# Nanobody swaps against 4-oxalocrotonate tautomerase

Target, bacterial 4-oxalocrotonate tautomerase: MPLTVIATQGIFTPENEKKVVPELSALMLRLHGLAGNKFMTPVVIGHLNLVSPDLIFSGGTQVSAVFIEWKVPSFGFSSQQILNDYVKEATDIVVQLSNSTLSRKNVFVNVVHAVDGSWGIHGKAYNNVELIEAVKADVAY

Starting nanobody, numbered sequentially along the chain: QVQLVESGGALVQPGGSLRLSCAASGFTVSFYGMRWYRQAPGKEREWVAGMISFFDITSYEDSVKGRFTISRDDARNTVYLQMNSLKPEDTAVYYCNVDKTREYWGQGTQVTVSS

In silico complex, binder last:
């Protein structure tokens, strides 16, 4: 379940850059009730991409911003309640990690649902039923 | 505003049964992980049972497996703990919990198992 974070370089300290992906990943697992799940924990993978301050724009105007994108099965972030909770807390996390220099209006969160059967993990294409069974088994792949 | 209200705690004899209820408001129980904890006098609060409804996952602390069952009623937005074959060591205040953006707790309901 890839987490992609794109952020303006320099809004986080080097120490705080290392916390961005772990904290956003932990929030996702926690809100789904999957904190500590032995299958899902290693499958929630992510990276932080830093972009020059000169190369991020809002409506053609240079801004400092953070973009948070999840690619998940259709059962991930499947309720508006979970989405609202994630967006609110994820925004608070990245603003706090920027030492409040990032404006909340410049935090963007979106979710992309994969088609059923399209999750390639350890050389196997999982469908939603197989993923749910693996989560329930609570065993690392 | 998230609220959890436990009810159904009572005095019961050893070997008896009791059903606890946790009525939730401010969120939908089937979207989040719901848990029961208990705290006996002078002891730390301990996890008893958990439910993640979307994944059809239930889990139990070893000492209550086979005796306790967690379930839900979506129409009432309520989680239950069915407690069978009750023992004196099950005597505690029972708490309902949800872990959303933070942990939310009910006020608890007293269960006393005594002859």
């Amino acid at each position: 379940m890839p987490l992609t974070v794109i952020a303006t370089q320099g809004i986080f300290t080097p120490e705080n850059e290392k916390k961005v992906v772990p904290e956003l990943s932990a929030l996702m697992l926690r809100l789904h009730g999957l904190a500590g799940n032995k299958f899902m924990t290693p499958v929630v993978i992510g990276h932080l991409n830093l972009v020059s301050p000169d190369l991020i724009f809002s409506g053609g105007t240079q801004v400092s911003a953070v973009f948070i994108e999840w690619k998940v099965p259709s059962f991930g972030f499947s309720s508006q309640q979970i989405l609202n909770d994630y967006v609110k807390e994820a925004t608070d996390i990245v603003v706090q990690l920027s030492n409040s220099t990032l404006s909340r209006k410049n935090v963007f969160v979106n979710v992309v649902h994969a088609v059923d059967g399209s999750w390639g993990i350890h050389g196997k294409a999982y469908n939603n039923v197989e993923l749910i069974e693996a989560v329930k088994a609570d065993v690392a792949y | 505003q998230v609220q959890l209200v436990e009810s159904g705690g009572a005095l019961v004899q050893p070997g008896g049964s009791l059903r606890l209820s946790c009525a939730a408001s401010g969120f939908t129980v089937s979207f989040y992980g719901m848990r029961w904890y208990r705290q006996a006098p002078g002891k730390e609060r301990e996890w008893v049972a958990g439910m993640i409804s979307f994944f059809d996952i239930t889990s139990y602390e070893d000492s209550v497996k086979g005796r306790f069952t967690i379930s839900r009623d979506d129409a009432r937005n309520t989680v239950y703990l069915q407690m069978n074959s009750l023992k004196p060591e099950d005597t505690a205040v029972y708490y309902c919990n949800v872990d959303k953006t933070r942990e939310y707790w009910g006020q608890g309901t007293q269960v006393t198992v005594s002859s």

All structures and effects on binding described here are computed, not measured in experiments.

## Trial 1: G33A

With G33A in CDR1, computed binding goes up. The binder's Gly33 had no stable contact, whereas alanine grazes the target's Gly33, and binder Phe31 loses touch with target Ile82. The added methyl may fill a small gap or steady the loop. This design becomes the incumbent, the best so far and the base for further swaps.

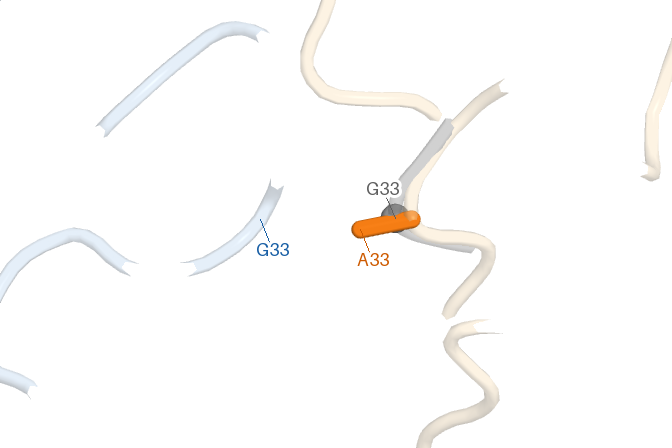
G33A beside target Gly33, with the old side chain in gray, the new one in orange and target residues in blue. These views use one predicted model apiece and draw its polar contacts as dashes; the text counts only contacts that most of the models share.

## Trial 2: Y32L+F55G+T101H+R102H

The predicted effect of Y32L+F55G+T101H+R102H is strongly negative, and the incumbent stays. No reliable binding pose emerges. In the incumbent, Tyr32 hydrogen-bonds to the target's Gln81 backbone and Asp85, while Phe55 rests against target Leu34 and Phe75. Leucine cannot make those side-chain bonds and glycine offers no side chain to pack, though the CDR3 histidines may also contribute.

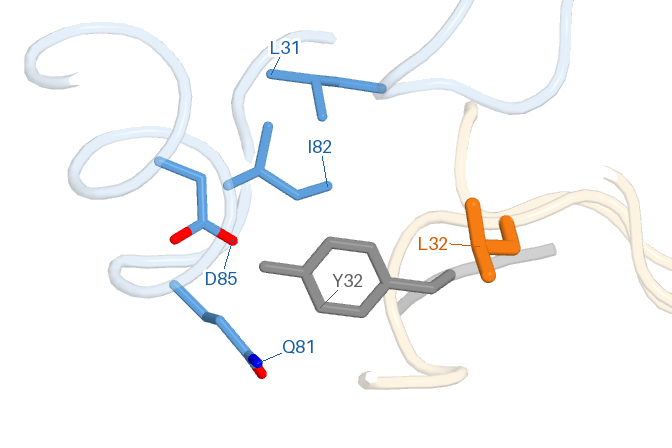
Y32L with target Leu31, Gln81, Ile82 and Asp85.

## Trial 3: Y32H+K100D

Computed binding drops sharply with Y32H+K100D, so both swaps are discarded. The variant cannot be placed with confidence. Binder Lys100 formed a salt bridge with target Asp85, which an aspartate would probably repel. Histidine is shorter than Tyr32 and may not reach the same partners.

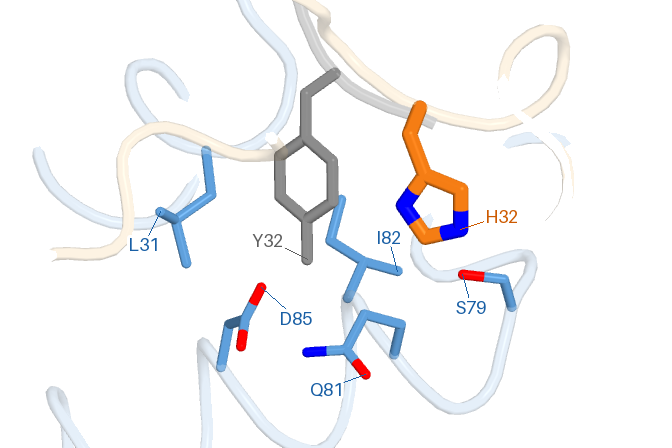
Y32H with target Leu31, Ser79, Gln81, Ile82 and Asp85.

## Trial 4: F31L+F55V+D99Y+T101Y

F31L+F55V+D99Y+T101Y leaves computed binding about level, and the incumbent is kept. In CDR3, Tyr99 trades a salt bridge to target Arg30 for packing against Leu27, Arg30 and Leu31 and a hydrogen bond to Glu89. Binder Tyr101 bonds to target Asp92. However, the pose shifts: the binder's Thr28 loses its bonds to target Gln81, its Leu31 misses target Ser79, and its Val55 misses target Leu34. Gains and losses appear to cancel.

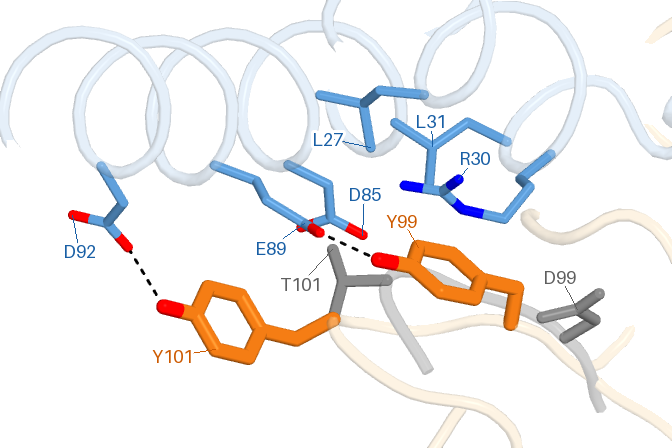
D99Y and T101Y with target Leu27, Arg30, Leu31, Asp85, Glu89 and Asp92.

## Trial 5: F55M+T101P

For F55M+T101P the predicted effect is strongly positive, making this the incumbent. In CDR2, Met55 keeps phenylalanine's contacts with target Leu34 and Phe75 and adds Ile132 and Val135; its flexible chain may fit this hydrophobic patch better than a rigid ring. In CDR3, Pro101 retains the backbone hydrogen bond to target Arg30 and gains nonpolar contact with target Leu27 and Leu31.

Elsewhere, binder Trp47 and Ser59 reach target Tyr141 and Val139, while binder Asp56 loses its salt bridge to target Lys136. Neither swap is tested alone, so the credit belongs to the pair.

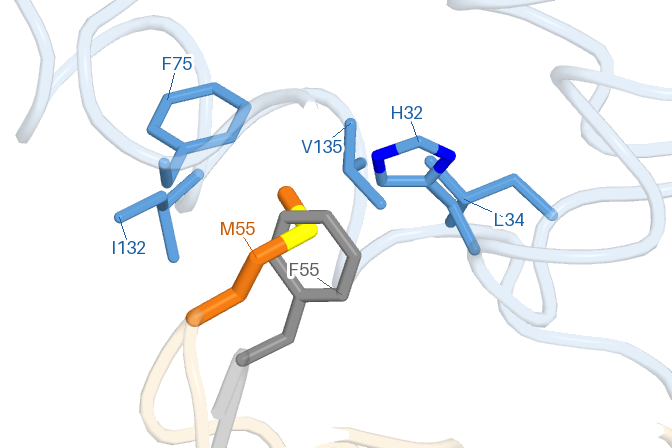
F55M with target His32, Leu34, Phe75, Ile132 and Val135.

## Trial 6: R35L+M51V

R35L+M51V sends computed binding far down and is not adopted. No dependable pose is found. Binder Arg35 lay against target Tyr141, a contact the shorter, uncharged leucine may not reproduce. Binder Met51 had no lasting target contact, so any effect of valine is probably indirect, through the shape of CDR2.

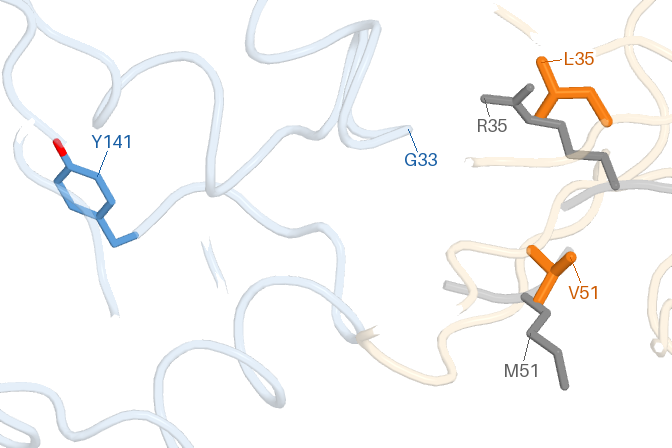
R35L and M51V with target Gly33 and Tyr141.

## Trial 7: R35F

On its own, R35F has a negative predicted effect, and the incumbent stands. Phenylalanine loses arginine's contact with target Tyr141 and only brushes target Gly33. The binder's Trp47, Ser59 and Asp99 also lose packing against the target's Tyr141, Val139 and Arg30, respectively. This suggests that the long, charged arginine supports the surrounding interface in a way a ring cannot.

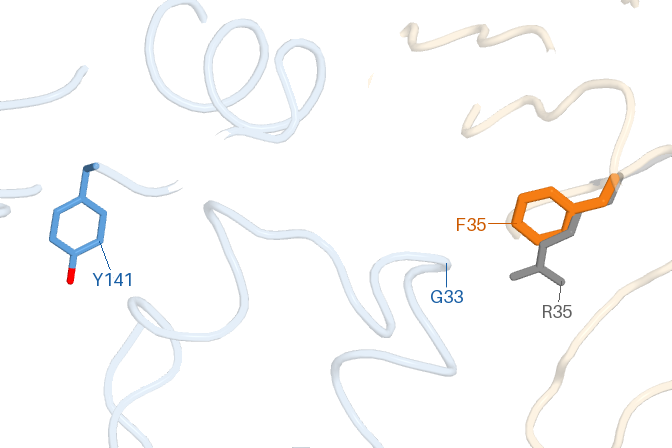
R35F with target Gly33 and Tyr141.

## Trial 8: A33H+F54Y+S59M+R102Y

Computed binding falls steeply with A33H+F54Y+S59M+R102Y, and none is kept. Yet each new residue adds contact: binder His33 and Met59 reach target Tyr141, Tyr54 bonds to the backbone of target His32, and Tyr102 leans on target Arg30. Binder Tyr32 loses a hydrogen bond to the target's Ile82 backbone, and binder Ile57 leaves target Val135. Crowding is possible, but the contacts do not explain so large a drop.

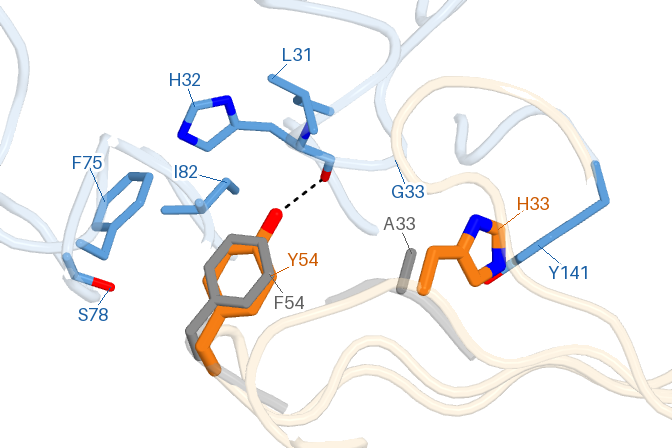
F54Y and A33H with target Leu31, His32, Gly33, Phe75, Ser78, Ile82 and Tyr141.

## Trial 9: F27I+A33L+F54S+K100P

The combination F27I+A33L+F54S+K100P has a large negative predicted effect, leaving the incumbent in place. The pose is too uncertain to read. Proline cannot replace Lys100's salt bridge to target Asp85, and serine lacks the ring that Phe54 set against target His32. Leucine may also be too big for binder position 33.

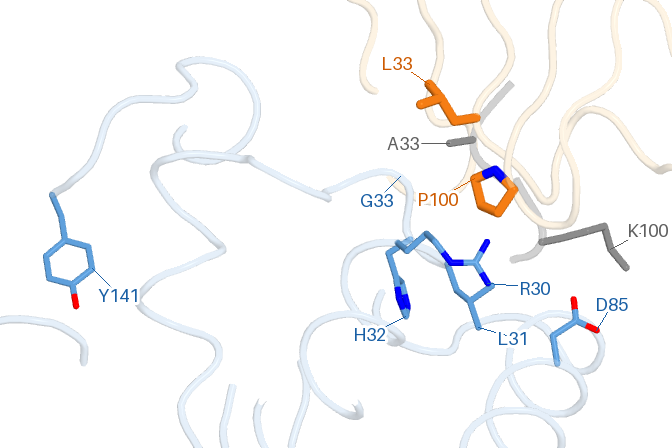
K100P and A33L with target Arg30, Leu31, His32, Gly33, Asp85 and Tyr141.

## Trial 10: T28L+F31L+G50K+D99Y

With T28L+F31L+G50K+D99Y, computed binding goes up, and all four swaps enter the incumbent. Binder Lys50 hydrogen-bonds to the backbone of target Gly33, which glycine did not reach. Tyr99 again exchanges the salt bridge to target Arg30 for packing on target Leu27, Arg30 and Leu31. The binder's Leu31 preserves phenylalanine's contacts with target Ser79 and Gln81, and its Lys100 and Pro101 now pack against target Asp85.

The gain comes despite losses: binder Leu28 gives up threonine's bonds to target Gln81, and binder Trp47, Met55 and Ser59 leave target Tyr141, Ile132 and Val139. F31L and D99Y also appear in the neutral trial 4, so the accompanying residues seem to matter.

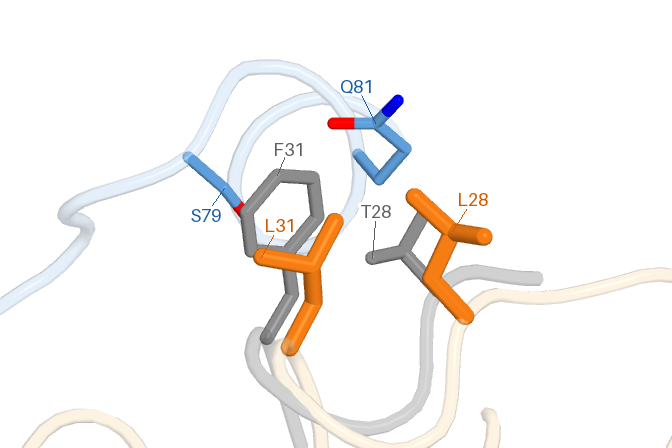
F31L and T28L with target Ser79 and Gln81.

## Trial 11: R35S+P101V

R35S+P101V lowers computed binding and is dropped. Serine loses Arg35's light contact with target Arg30 and Gly33. Valine keeps only target Glu89, whereas Pro101 also touched target Leu31 and Asp85, and binder Met55 slips off target Leu34. A new hydrogen bond from binder Tyr99 to target Glu89 apparently cannot make up for the thinner packing.

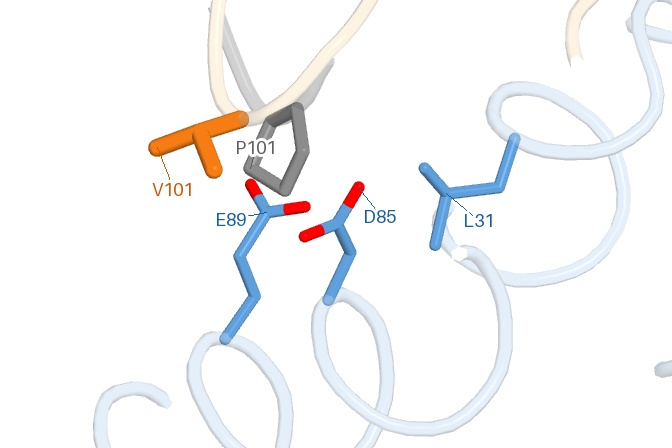
P101V with target Leu31, Asp85 and Glu89.

## Trial 12: K100R+P101K

The predicted effect of K100R+P101K is negative, so the incumbent holds. Binder Arg100 keeps the salt bridge to target Asp85 but not lysine's packing there. Lys101 abandons proline's contacts and sits near target Lys88, where the like charges probably repel. The bond from binder Tyr99 to target Glu89 appears again, without a net benefit.

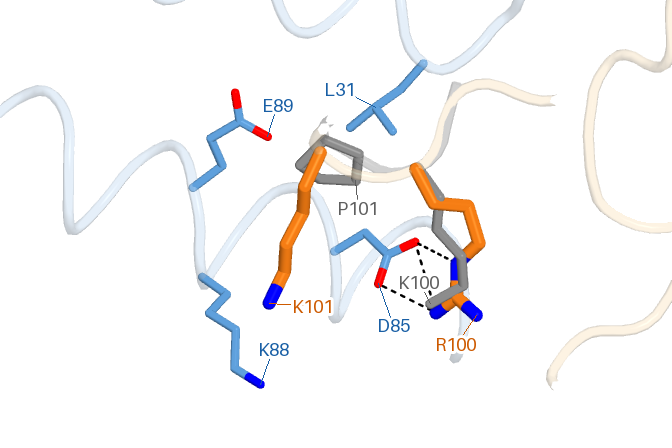
P101K and K100R with target Leu31, Asp85, Lys88 and Glu89.

## Trial 13: A33G+D56N

Computed binding goes down heavily for A33G+D56N, and neither swap is retained. The nanobody adopts a different pose, in which its Gly33 makes a backbone-to-backbone hydrogen bond with target Ala35. Binder Asp56 had grazed target Lys136, while asparagine finds no stable partner. Undoing the swap from trial 1, removing the charge, or both could be responsible.

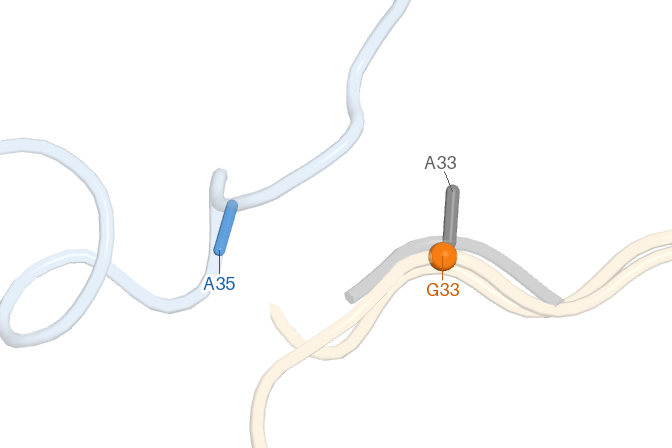
A33G with target Ala35, the two designs superimposed.

## Trial 14: Y32T+R35V+I52R+Y99W

Y32T+R35V+I52R+Y99W has a strongly negative predicted effect and is set aside. No credible pose results. Threonine is probably too short to match Tyr32's bonds to target Gln81 and Asp85, and arginine brings a charge to where Ile52 fitted against target Gly33 and Leu34. With binder Arg35 and Tyr99 also replaced, the cause cannot be narrowed down.

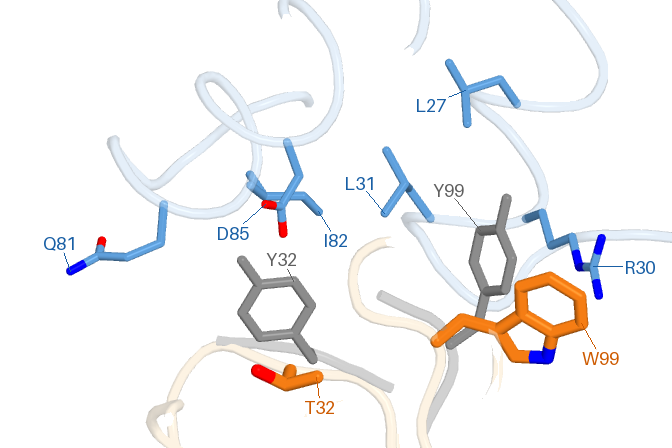
Y99W and Y32T with target Leu27, Arg30, Leu31, Gln81, Ile82 and Asp85, the two designs superimposed.

## Trial 15: Y32G+I52F

Under Y32G+I52F computed binding plunges, and the incumbent remains. The placement is again unreliable. Glycine removes the tyrosine's ring and hydroxyl from the target's Gln81, Ile82 and Asp85, and phenylalanine may crowd the spot beside target Gly33 and Leu34. Every replacement of binder Tyr32 has come with a large drop, although always alongside other swaps.

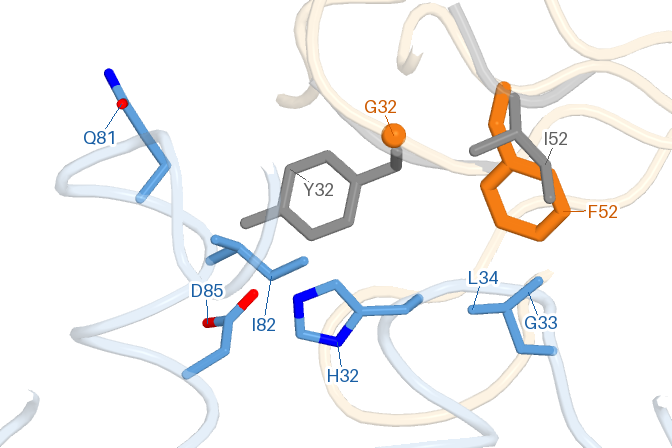
I52F and Y32G with target His32, Gly33, Leu34, Gln81, Ile82 and Asp85, the two designs superimposed.

## Trial 16: D56S

The single swap D56S takes computed binding far down and is rejected. The pose changes, as in trial 13, and serine has no consistent target contact. Binder Asp56 only skimmed target Lys136, so direct contact does not account for the size of the loss. Its charge may help orient the nanobody, or the residue may shape CDR2.

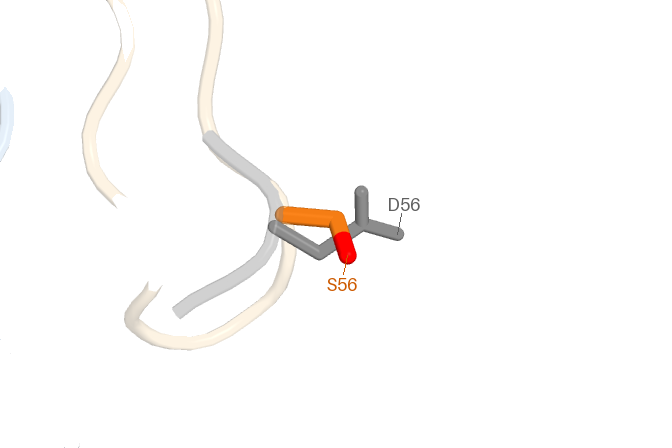
D56S, the two designs superimposed, with no target residue close enough to draw.

## Trial 17: L31S+A33Q+K100L+P101N

For L31S+A33Q+K100L+P101N the predicted effect is large and negative, and the incumbent is unchanged. The nanobody docks differently: its Ser31 bonds to the backbone of target Arg30, Leu34 and Ala35, and its Gln33 to target Asp138. Binder Leu100 loses the salt bridge to target Asp85, and Asn101 has no stable partner. The new bonds seem a poor trade for the CDR3 contacts.

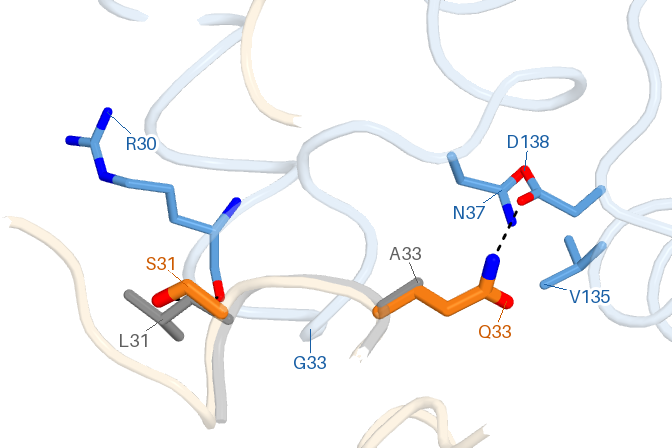
L31S and A33Q with target Arg30, Gly33, Asn37, Val135 and Asp138, the two designs superimposed.

## Final design

The best design is the incumbent from trial 10, carrying T28L+F31L+G33A+G50K+F55M+D99Y+T101P. Its computed binding is far above that of the starting nanobody, and its interface is predicted with confidence.

Final sequence: QVQLVESGGALVQPGGSLRLSCAASGFLVSLYAMRWYRQAPGKEREWVAKMISFMDITSYEDSVKGRFTISRDDARNTVYLQMNSLKPEDTAVYYCNVYKPREYWGQGTQVTVSS

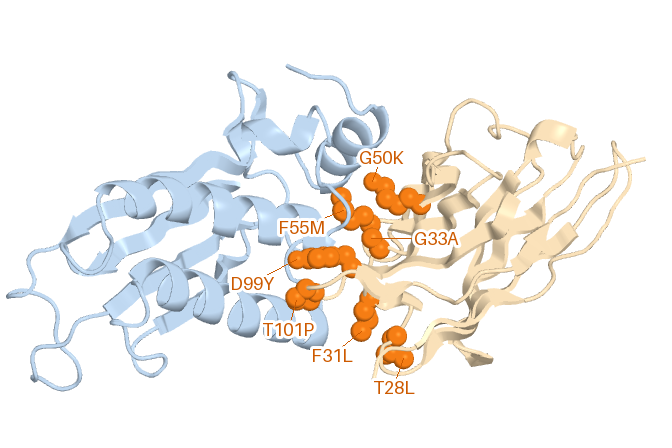
The final complex, with the target in pale blue, the binder in pale orange and side chains that differ from the start as orange spheres.

## What the target wants

At the target's Gln81, Ile82 and Asp85, the predictions favor a ring that both packs and hydrogen-bonds, supplied by binder Tyr32, with Lys100 pairing with the aspartate. Binder Leu31 covers neighboring target Ser79 and Gln81. The target helix bearing Leu27, Arg30 and Leu31 suits nonpolar packing from binder Tyr99 and Pro101, while binder Glu103 forms a salt bridge with the arginine.

The target's hydrophobic Leu34, Phe75, Ile132 and Val135 suit the aliphatic Ile52, Met55 and Ile57 of CDR2. Beside them, binder Phe54 meets target His32, and binder Lys50 donates a hydrogen bond to the target's Gly33 backbone.

The predictions also favor keeping binder Ala33, Arg35 and Asp56, despite their light contacts. They disfavor replacing binder Tyr32, adding bulk at binder positions 33 or 52, removing the positive charge facing target Asp85, and placing one near target Lys88, although these warnings all rest on combined swaps.